The target is a cysteine dioxygenase from Thermoactinomycetaceae.

Target sequence: MDFLQCVHHVLAKLTQPTLRELKEAISSIGCTRERILPHLTHADILPYGRNVIFRSDVMEAIVIHIPGKQETPVHDHGNSIGCAYVVEGSLINQLYVLDKENQLFCYEQNRFLKGDFFYAVKGQIHKMCNPSEERLITFHVYSPPLTAMRTYR

Starting binder sequence: MKDFFDILREILESGEIEITEEEAKKFLKKIVEYQGLDPEDEESQEFMEMVLKVAKDNGFEKITKKMLLVLLNAALAGKSEEKIKAKFKKFKKR

Here is the predicted structure of the unmutated complex.
């Protein structure tokens, strides 16, 4: 089955997925390097590539490509939850909260390697950092689709 | 529940003190609420129960709020139970 057909087949069945169901969906798709590489995009407006390859009323799937030593801005996912999978490279995921003066405070960071899954719980504010010289490729699913993301300074 | 600095203050005041299973359950619920999650939600309870299971496998001896915060944050980040157990063992070595 073609990769995009597989993505559609698996994700179209979801109705109100939990984090665990999002992880299981990614696992059943089979996000190998070979299948993902044709769907990479490069930095343009963003300092990283971002390609939405599936979107429904329930969710969306996104291929992310972060060049060596680059990072995302600090951002949230609105009311969406998510799960992601590290296809290639390594990731430092930094988690933030806002203090009473609306200043960012990093309270945790986690390292993820090729083959790891990681969650975005509701309300999570985070930054994805590529700590190495080699590219980082991740595959993300979010539910509901991302509509109200906020970026922080 | 919504102000991360209440969690930090609690860690500074009593984060290294051994706590009971009941105190652990209360603190885990507080952390979940801080993250904007409903502690009564089935999936939230699954995360908290995973952390409690790791603690219970050691009879709740030497369990602290600081350990619970680290372990729950790892679970909420999507770390496997195996990696959470490894983090717990590192705390017990200290």
């Amino acid at each position: 089955m073609d990769f995009l057909q597989c993505v559609h087949h698996v994700l179209a069945k979801l109705t109100q997925p939990t984090l665990r169901e999002l992880k299981e969906a990614i696992s059943s798709i089979g996000c190998t390097r070979e299948r993902i590489l044709p769907h990479l995009t490069h930095a343009d407006i963003l300092p990283y590539g971002r390609n939405v390859i599936f979107r429904s009323d329930v969710m969306e799937a996104i291929v992310i490509h972060i060049p060596g030593k680059q990072e995302t801005p600090v951002h949230d996912h609105g009311n969406s939850i998510g799960c992601a999978y590290v296809v290639e490279g390594s990731l430092i995921n930094q988690l933030y909260v806002l203090d009473k003066e609306n200043q960012l405070f990093c309270y945790e960071q986690n390292r993820f390697l090729k083959g790891d899954f990681f969650y975005a719980v509701k309300g999570q504010i985070h930054k994805m950092c590529n700590p190495s010289e080699e590219r980082l490729i991740t595959f993300h699913v979010y539910s509901p689709p991302l509509t109200a993301m906020r970026t922080y300074r | 529940m919504k102000d991360f600095f209440d969690i930090l203050r609690e860690i500074l005041e009593s984060g290294e003190i051994e706590i009971t299973e009941e105190e652990a359950k209360k603190f885990l619920k507080k952390i979940v609420e801080y993250q904007g999650l409903d502690p009564e939600d089935e999936e939230s309870q699954e995360f908290m129960e995973m952390v409690l299971k790791v603690a219970k496998d050691n009879g709740f001896e030497k369990i602290t709020k600081k350990m619970l915060l680290v372990l729950l944050n790892a679970a909420l980040a999507g770390k496997s139970e195996e990696k959470i157990k490894a983090k717990f063992k590192k705390f017990k070595k200290r």

All structures and outcomes here come from computational prediction rather than measurement, and real binding may differ.

## Mutant 1: F5A/L76I

F5A/L76I underperforms the starting design in silico. Phe5, in the binder's first helix, rests against the target's Phe105, whereas alanine is too short to keep a steady contact. In helix 4, Ile76 meets the target's Val121 just as leucine does. Losing the aromatic contact is a plausible cause, though the two mutations are not separated.

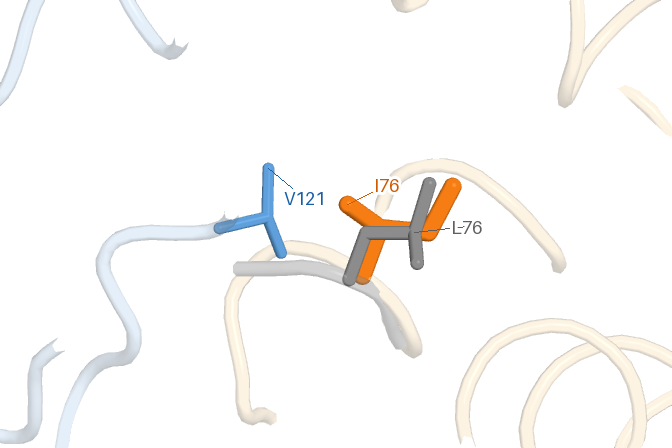
L76I beside the target's Val121, with the old side chain in gray, the new one in orange and the target in blue. Here and below, any dashes link polar atoms that lie close in one sampled model; the text follows the consensus of the predictions, so the two can differ.

## Mutant 2: A74Q

With A74Q, the modelled interaction gets stronger. Ala74 in helix 4 has no lasting contact with the target, but the longer glutamine hydrogen-bonds to the target's Asn110. Both side chains end in amides, which can donate and accept hydrogen bonds, so this pairing probably explains the gain. The mutant becomes the current lead.

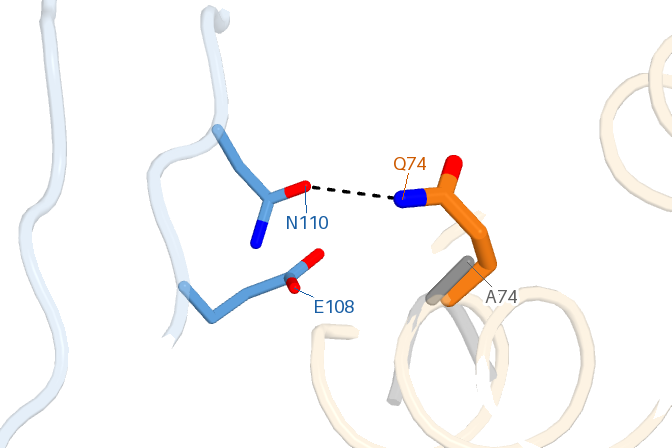
A74Q with the target's Glu108 and Asn110.

## Mutant 3: N73A

N73A scores far below the current lead. Asn73, also in helix 4, only grazes the target's Tyr107 and Glu108, yet with alanine there the binder can no longer be placed confidently. Such light contacts do not explain so large a loss.

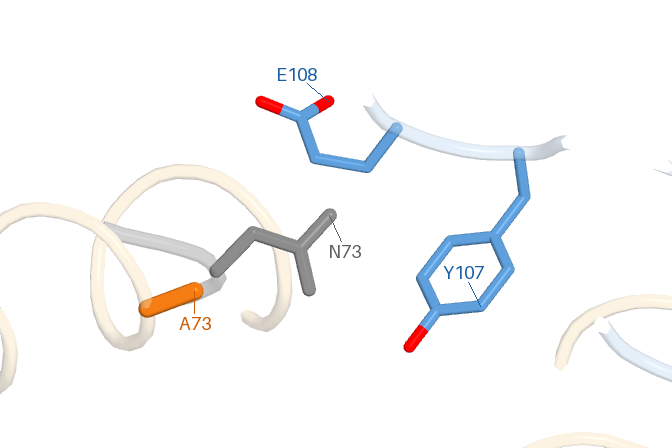
N73A near the target's Tyr107 and Glu108.

## Mutant 4: F5N/L76A

F5N/L76A is predicted to be very harmful. In the current lead, Phe5 lies against the target's Asp99 and Phe105. Asn5 instead touches the target's Leu98 and hydrogen-bonds to its backbone, while Ala76 loses the target's Val121 and only brushes Tyr119.

The binder shifts. Its Phe4 leaves the target's Val97 and Tyr107 for Gly123, its Leu8 takes over that patch, and its Gln35 loses a hydrogen bond to Tyr107. The new contacts apparently do not repay the losses, but either mutation could be responsible.

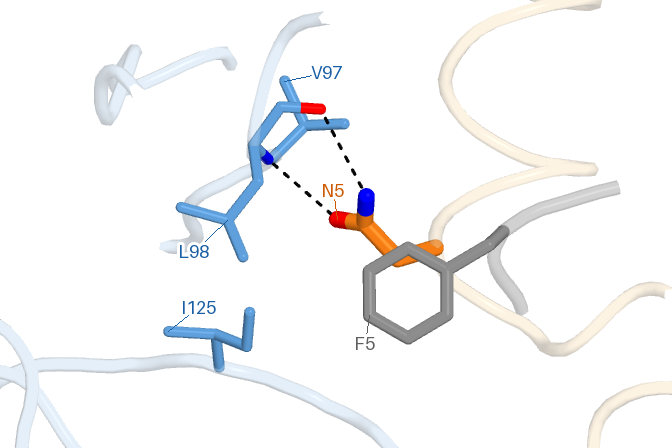
F5N with the target's Val97, Leu98 and Ile125, the old binder overlaid on the new pose.

## Mutant 5: F4L

F4L is inferior to the current lead by the score. Leucine at this helix 1 position touches the same target residues as phenylalanine, Val97 and Tyr107. A broad, flat ring may cover this valine and tyrosine surface better than a smaller, branched side chain.

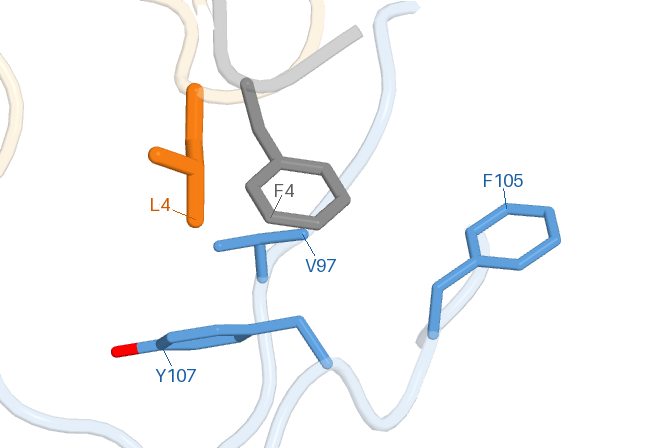
F4L with the target's Val97, Phe105 and Tyr107.

## Mutant 6: Y34F/A75Q

Y34F/A75Q underperforms badly in silico. Tyr34 in helix 2 has no steady target contact, and Ala75 in helix 4 just reaches the target's Tyr119. The mutant has no reliable predicted placement, so its contacts cannot be read. Glutamine may be too bulky for position 75, although the loss of Tyr34's hydroxyl could also matter.

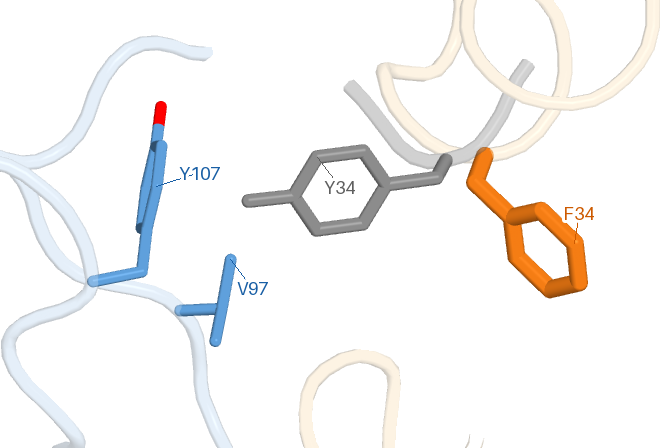
Y34F near the target's Val97 and Tyr107, with the mutant overlaid on the earlier design's pose.

## Mutant 7: F4Y/Y34A/V70N

F4Y/Y34A/V70N outperforms the current lead in silico. Tyr4 keeps an aromatic ring against the target's Val97 and Tyr107 and adds a hydroxyl. Binder positions 34 and 70, in helices 2 and 4, make no steady target contact before or after. The contacts therefore leave the gain unexplained, and no single mutation can be credited. All three are carried forward.

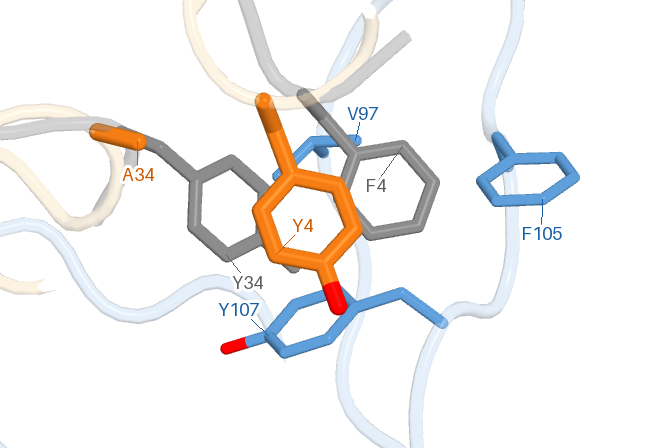
F4Y and Y34A with the target's Val97, Phe105 and Tyr107.

## Mutant 8: L37Q/E46R/A75L

For L37Q/E46R/A75L, the modelled interaction gets much weaker, and the binder's position becomes uncertain. In the current lead, the loop residue Leu37 touches the target's Val121, Glu46 in helix 3 forms a salt bridge with the target's Arg20, and Ala75 skims the target's Tyr119.

Each mutation is a plausible culprit. Gln37 makes a hydrophobic contact polar, Arg46 sets a positive charge opposite another, and Leu75 again adds bulk where alanine may fit best.

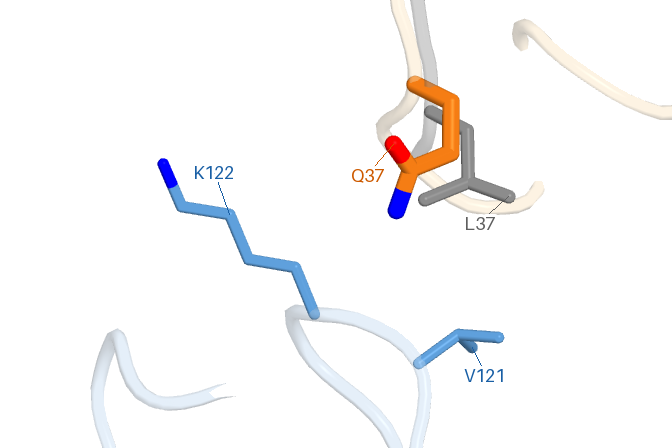
L37Q near the target's Val121 and Lys122, with the mutant overlaid on the earlier design's pose.

## Mutant 9: F5Q

F5Q is predicted to be harmless, scoring about level with the current lead. Phe5 lies against the target's Val97, Asp99 and Phe105. Gln5 instead hydrogen-bonds to the target backbone at Tyr96, Leu98 and Gly123 and touches Ile125.

The binder moves, so that its Tyr4 trades the target's Val97 and Tyr107 for Gly123 and Gln124, and its Leu8 trades Phe105 for Val97. The two arrangements seem about equally favorable, and the mutation is not adopted at this point.

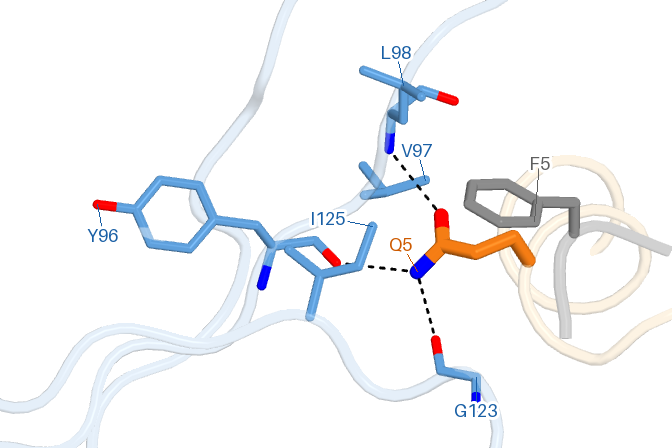
F5Q with the target's Tyr96, Val97, Leu98, Gly123 and Ile125, the old binder overlaid on the new pose.

## Mutant 10: F5Q/Q35G

F5Q/Q35G scores above the current lead. Gln5 makes the same contacts as in mutant 9, and the binder shifts again, with its Tyr4 now against the target's Val121, Gly123 and Gln124. In helix 2, Gln35 touches and hydrogen-bonds to the target's Tyr107, whereas Gly35 forms a backbone-to-backbone hydrogen bond with the target's Lys122.

Since F5Q alone is neutral, Q35G supplies the gain, at least when Gln5 is present. Removing the side chain probably lets the binder's backbone approach the target loop. This mutant becomes the current lead.

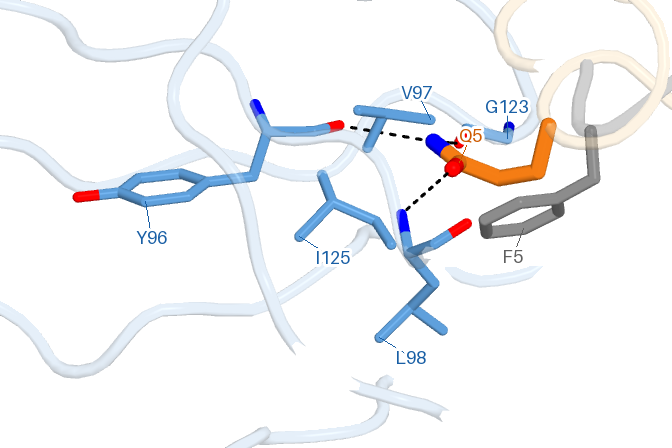
F5Q in the double mutant with the target's Tyr96, Val97, Leu98, Gly123 and Ile125, the old binder overlaid on the new pose.

## Mutant 11: F60M

F60M leaves the modelled interaction essentially unchanged. Neither phenylalanine nor methionine at this binder loop position has a steady target contact, which fits the lack of effect. Phe60 stays.

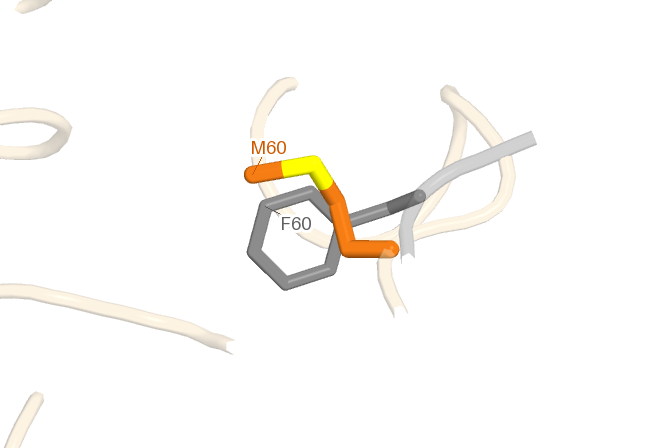
F60M, with no target residue close enough to be drawn.

## Mutant 12: K79L

K79L scores about the same as the current lead. Lys79, in the loop after helix 4, hardly reaches the target's Asn110, while leucine settles against both Asn110 and Phe112. The binder's Phe47 also gains contact with the target's Leu19.

However, hydrogen bonds are lost from the binder's Glu43 to the target's Thr18 and between the backbones of the binder's Leu76 and the target's Tyr119. Gains and losses appear to cancel, and Lys79 is retained.

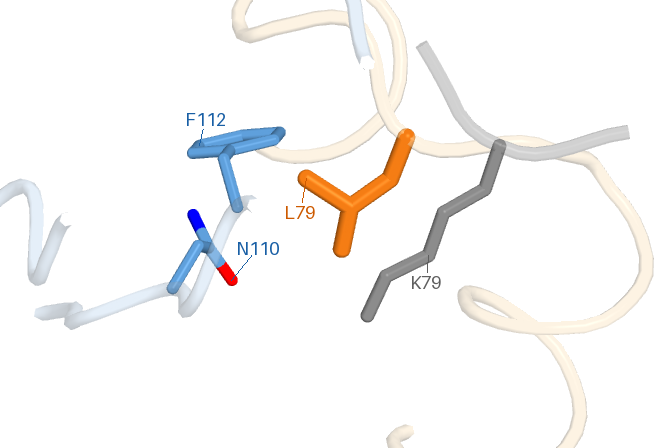
K79L with the target's Asn110 and Phe112.

## Mutant 13: F47Y/A77S

F47Y/A77S is predicted to be harmful. Phe47 in helix 3 has no steady target contact in the current lead, and tyrosine only brushes the target's Leu19, Arg20 and Tyr119. Ser77 in helix 4 meets the target's Phe112 as alanine does, but brings a hydroxyl to a nonpolar ring.

The binder's Asn73 gains a hydrogen bond to the target's Glu108, but its Glu43 loses one to the Leu19 backbone and its Leu76 leaves Val121. These losses may explain the result, though neither mutation is tested alone.

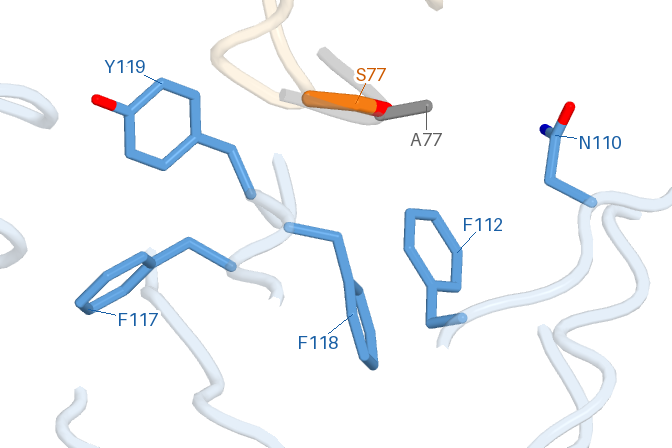
A77S with the target's Asn110, Phe112, Phe117, Phe118 and Tyr119.

## Mutant 14: L37R/L76F

L37R/L76F is far inferior by the score. In the current lead, Leu37 sits against the target's Leu19 and Ile81, and arginine keeps only Leu19. Phe76 preserves the backbone hydrogen bond to the target's Tyr119 and the contact with Val121, but loses leucine's packing against Tyr119. A charge beside hydrophobic residues, an oversized ring, or both may be to blame.

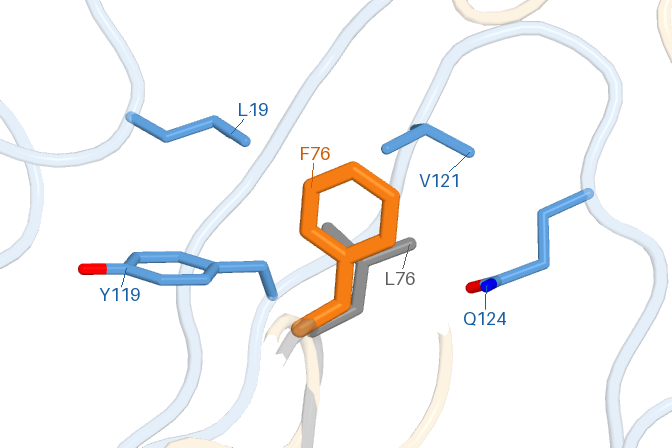
L76F with the target's Leu19, Tyr119, Val121 and Gln124.

## Mutant 15: L8A/A77S/K79L

With L8A/A77S/K79L, the modelled interaction gets weaker. Leu8 in helix 1 covers the target's Val97 and Tyr107, while alanine scarcely reaches Val97. Ser77 exchanges alanine's firm contact with the target's Phe112 for glancing ones in that area. Leu79 again meets the target's Asn110 and Phe112, and the binder's Leu76 again loses its backbone hydrogen bond to Tyr119. Because K79L alone is neutral, L8A and A77S are the likelier causes.

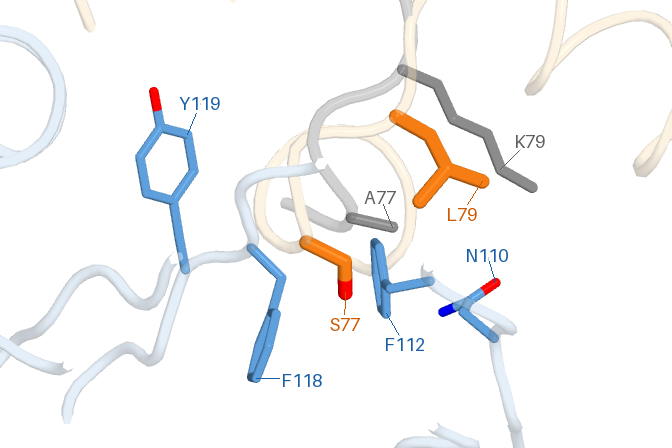
A77S and K79L with the target's Asn110, Phe112, Phe118 and Tyr119.

## Final design

The best design overall is mutant 10, which carries F4Y/F5Q/Y34A/Q35G/V70N/A74Q. It scores far above the starting design, and its interface is predicted with confidence.

Final sequence: MKDYQDILREILESGEIEITEEEAKKFLKKIVEAGGLDPEDEESQEFMEMVLKVAKDNGFEKITKKMLLNLLNQALAGKSEEKIKAKFKKFKKR

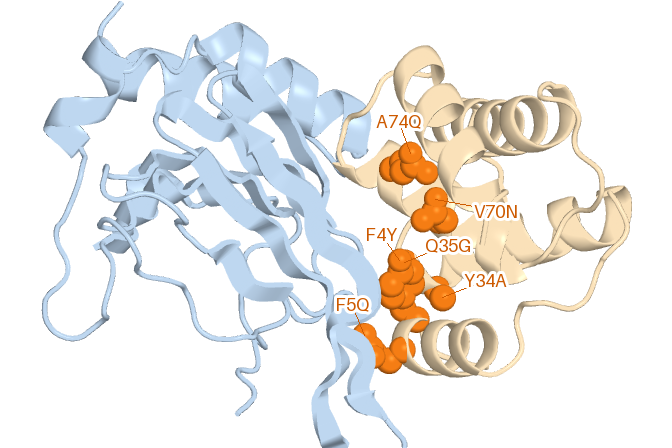
The final complex, with the target in pale blue, the binder in pale orange and side chains that differ from the start as orange spheres.

## What the target wants

In binder helix 1, the predictions favor an aromatic residue at position 4 and hydrophobic side chains at 8 and 12 against the target's Val97. Gln5 and Arg9 hydrogen-bond to the target backbone around Leu98. Together with Gln5, glycine is favored at 35, where it bonds to the backbone of the target's Lys122.

Further along the binder, the favored design has Leu37 against the target's Leu19 and Ile81, and acidic Glu43 and Glu46 at the target's Thr18 to Arg20. In helix 4 it has Asn73 by the target's Glu108, Leu76 on Tyr119 and Val121, and small, nonpolar Ala77 on Phe112. Gln74 is predicted to help when introduced, although its bond to the target's Asn110 is not a steady feature of the final model.

The predictions disfavor leucine at binder position 4 and alanine at 73. Other warnings are less certain because they come from combined mutations: alanine at 8, polar or charged residues at 37, arginine at 46, bulk at 75, replacing Leu76, and serine at 77.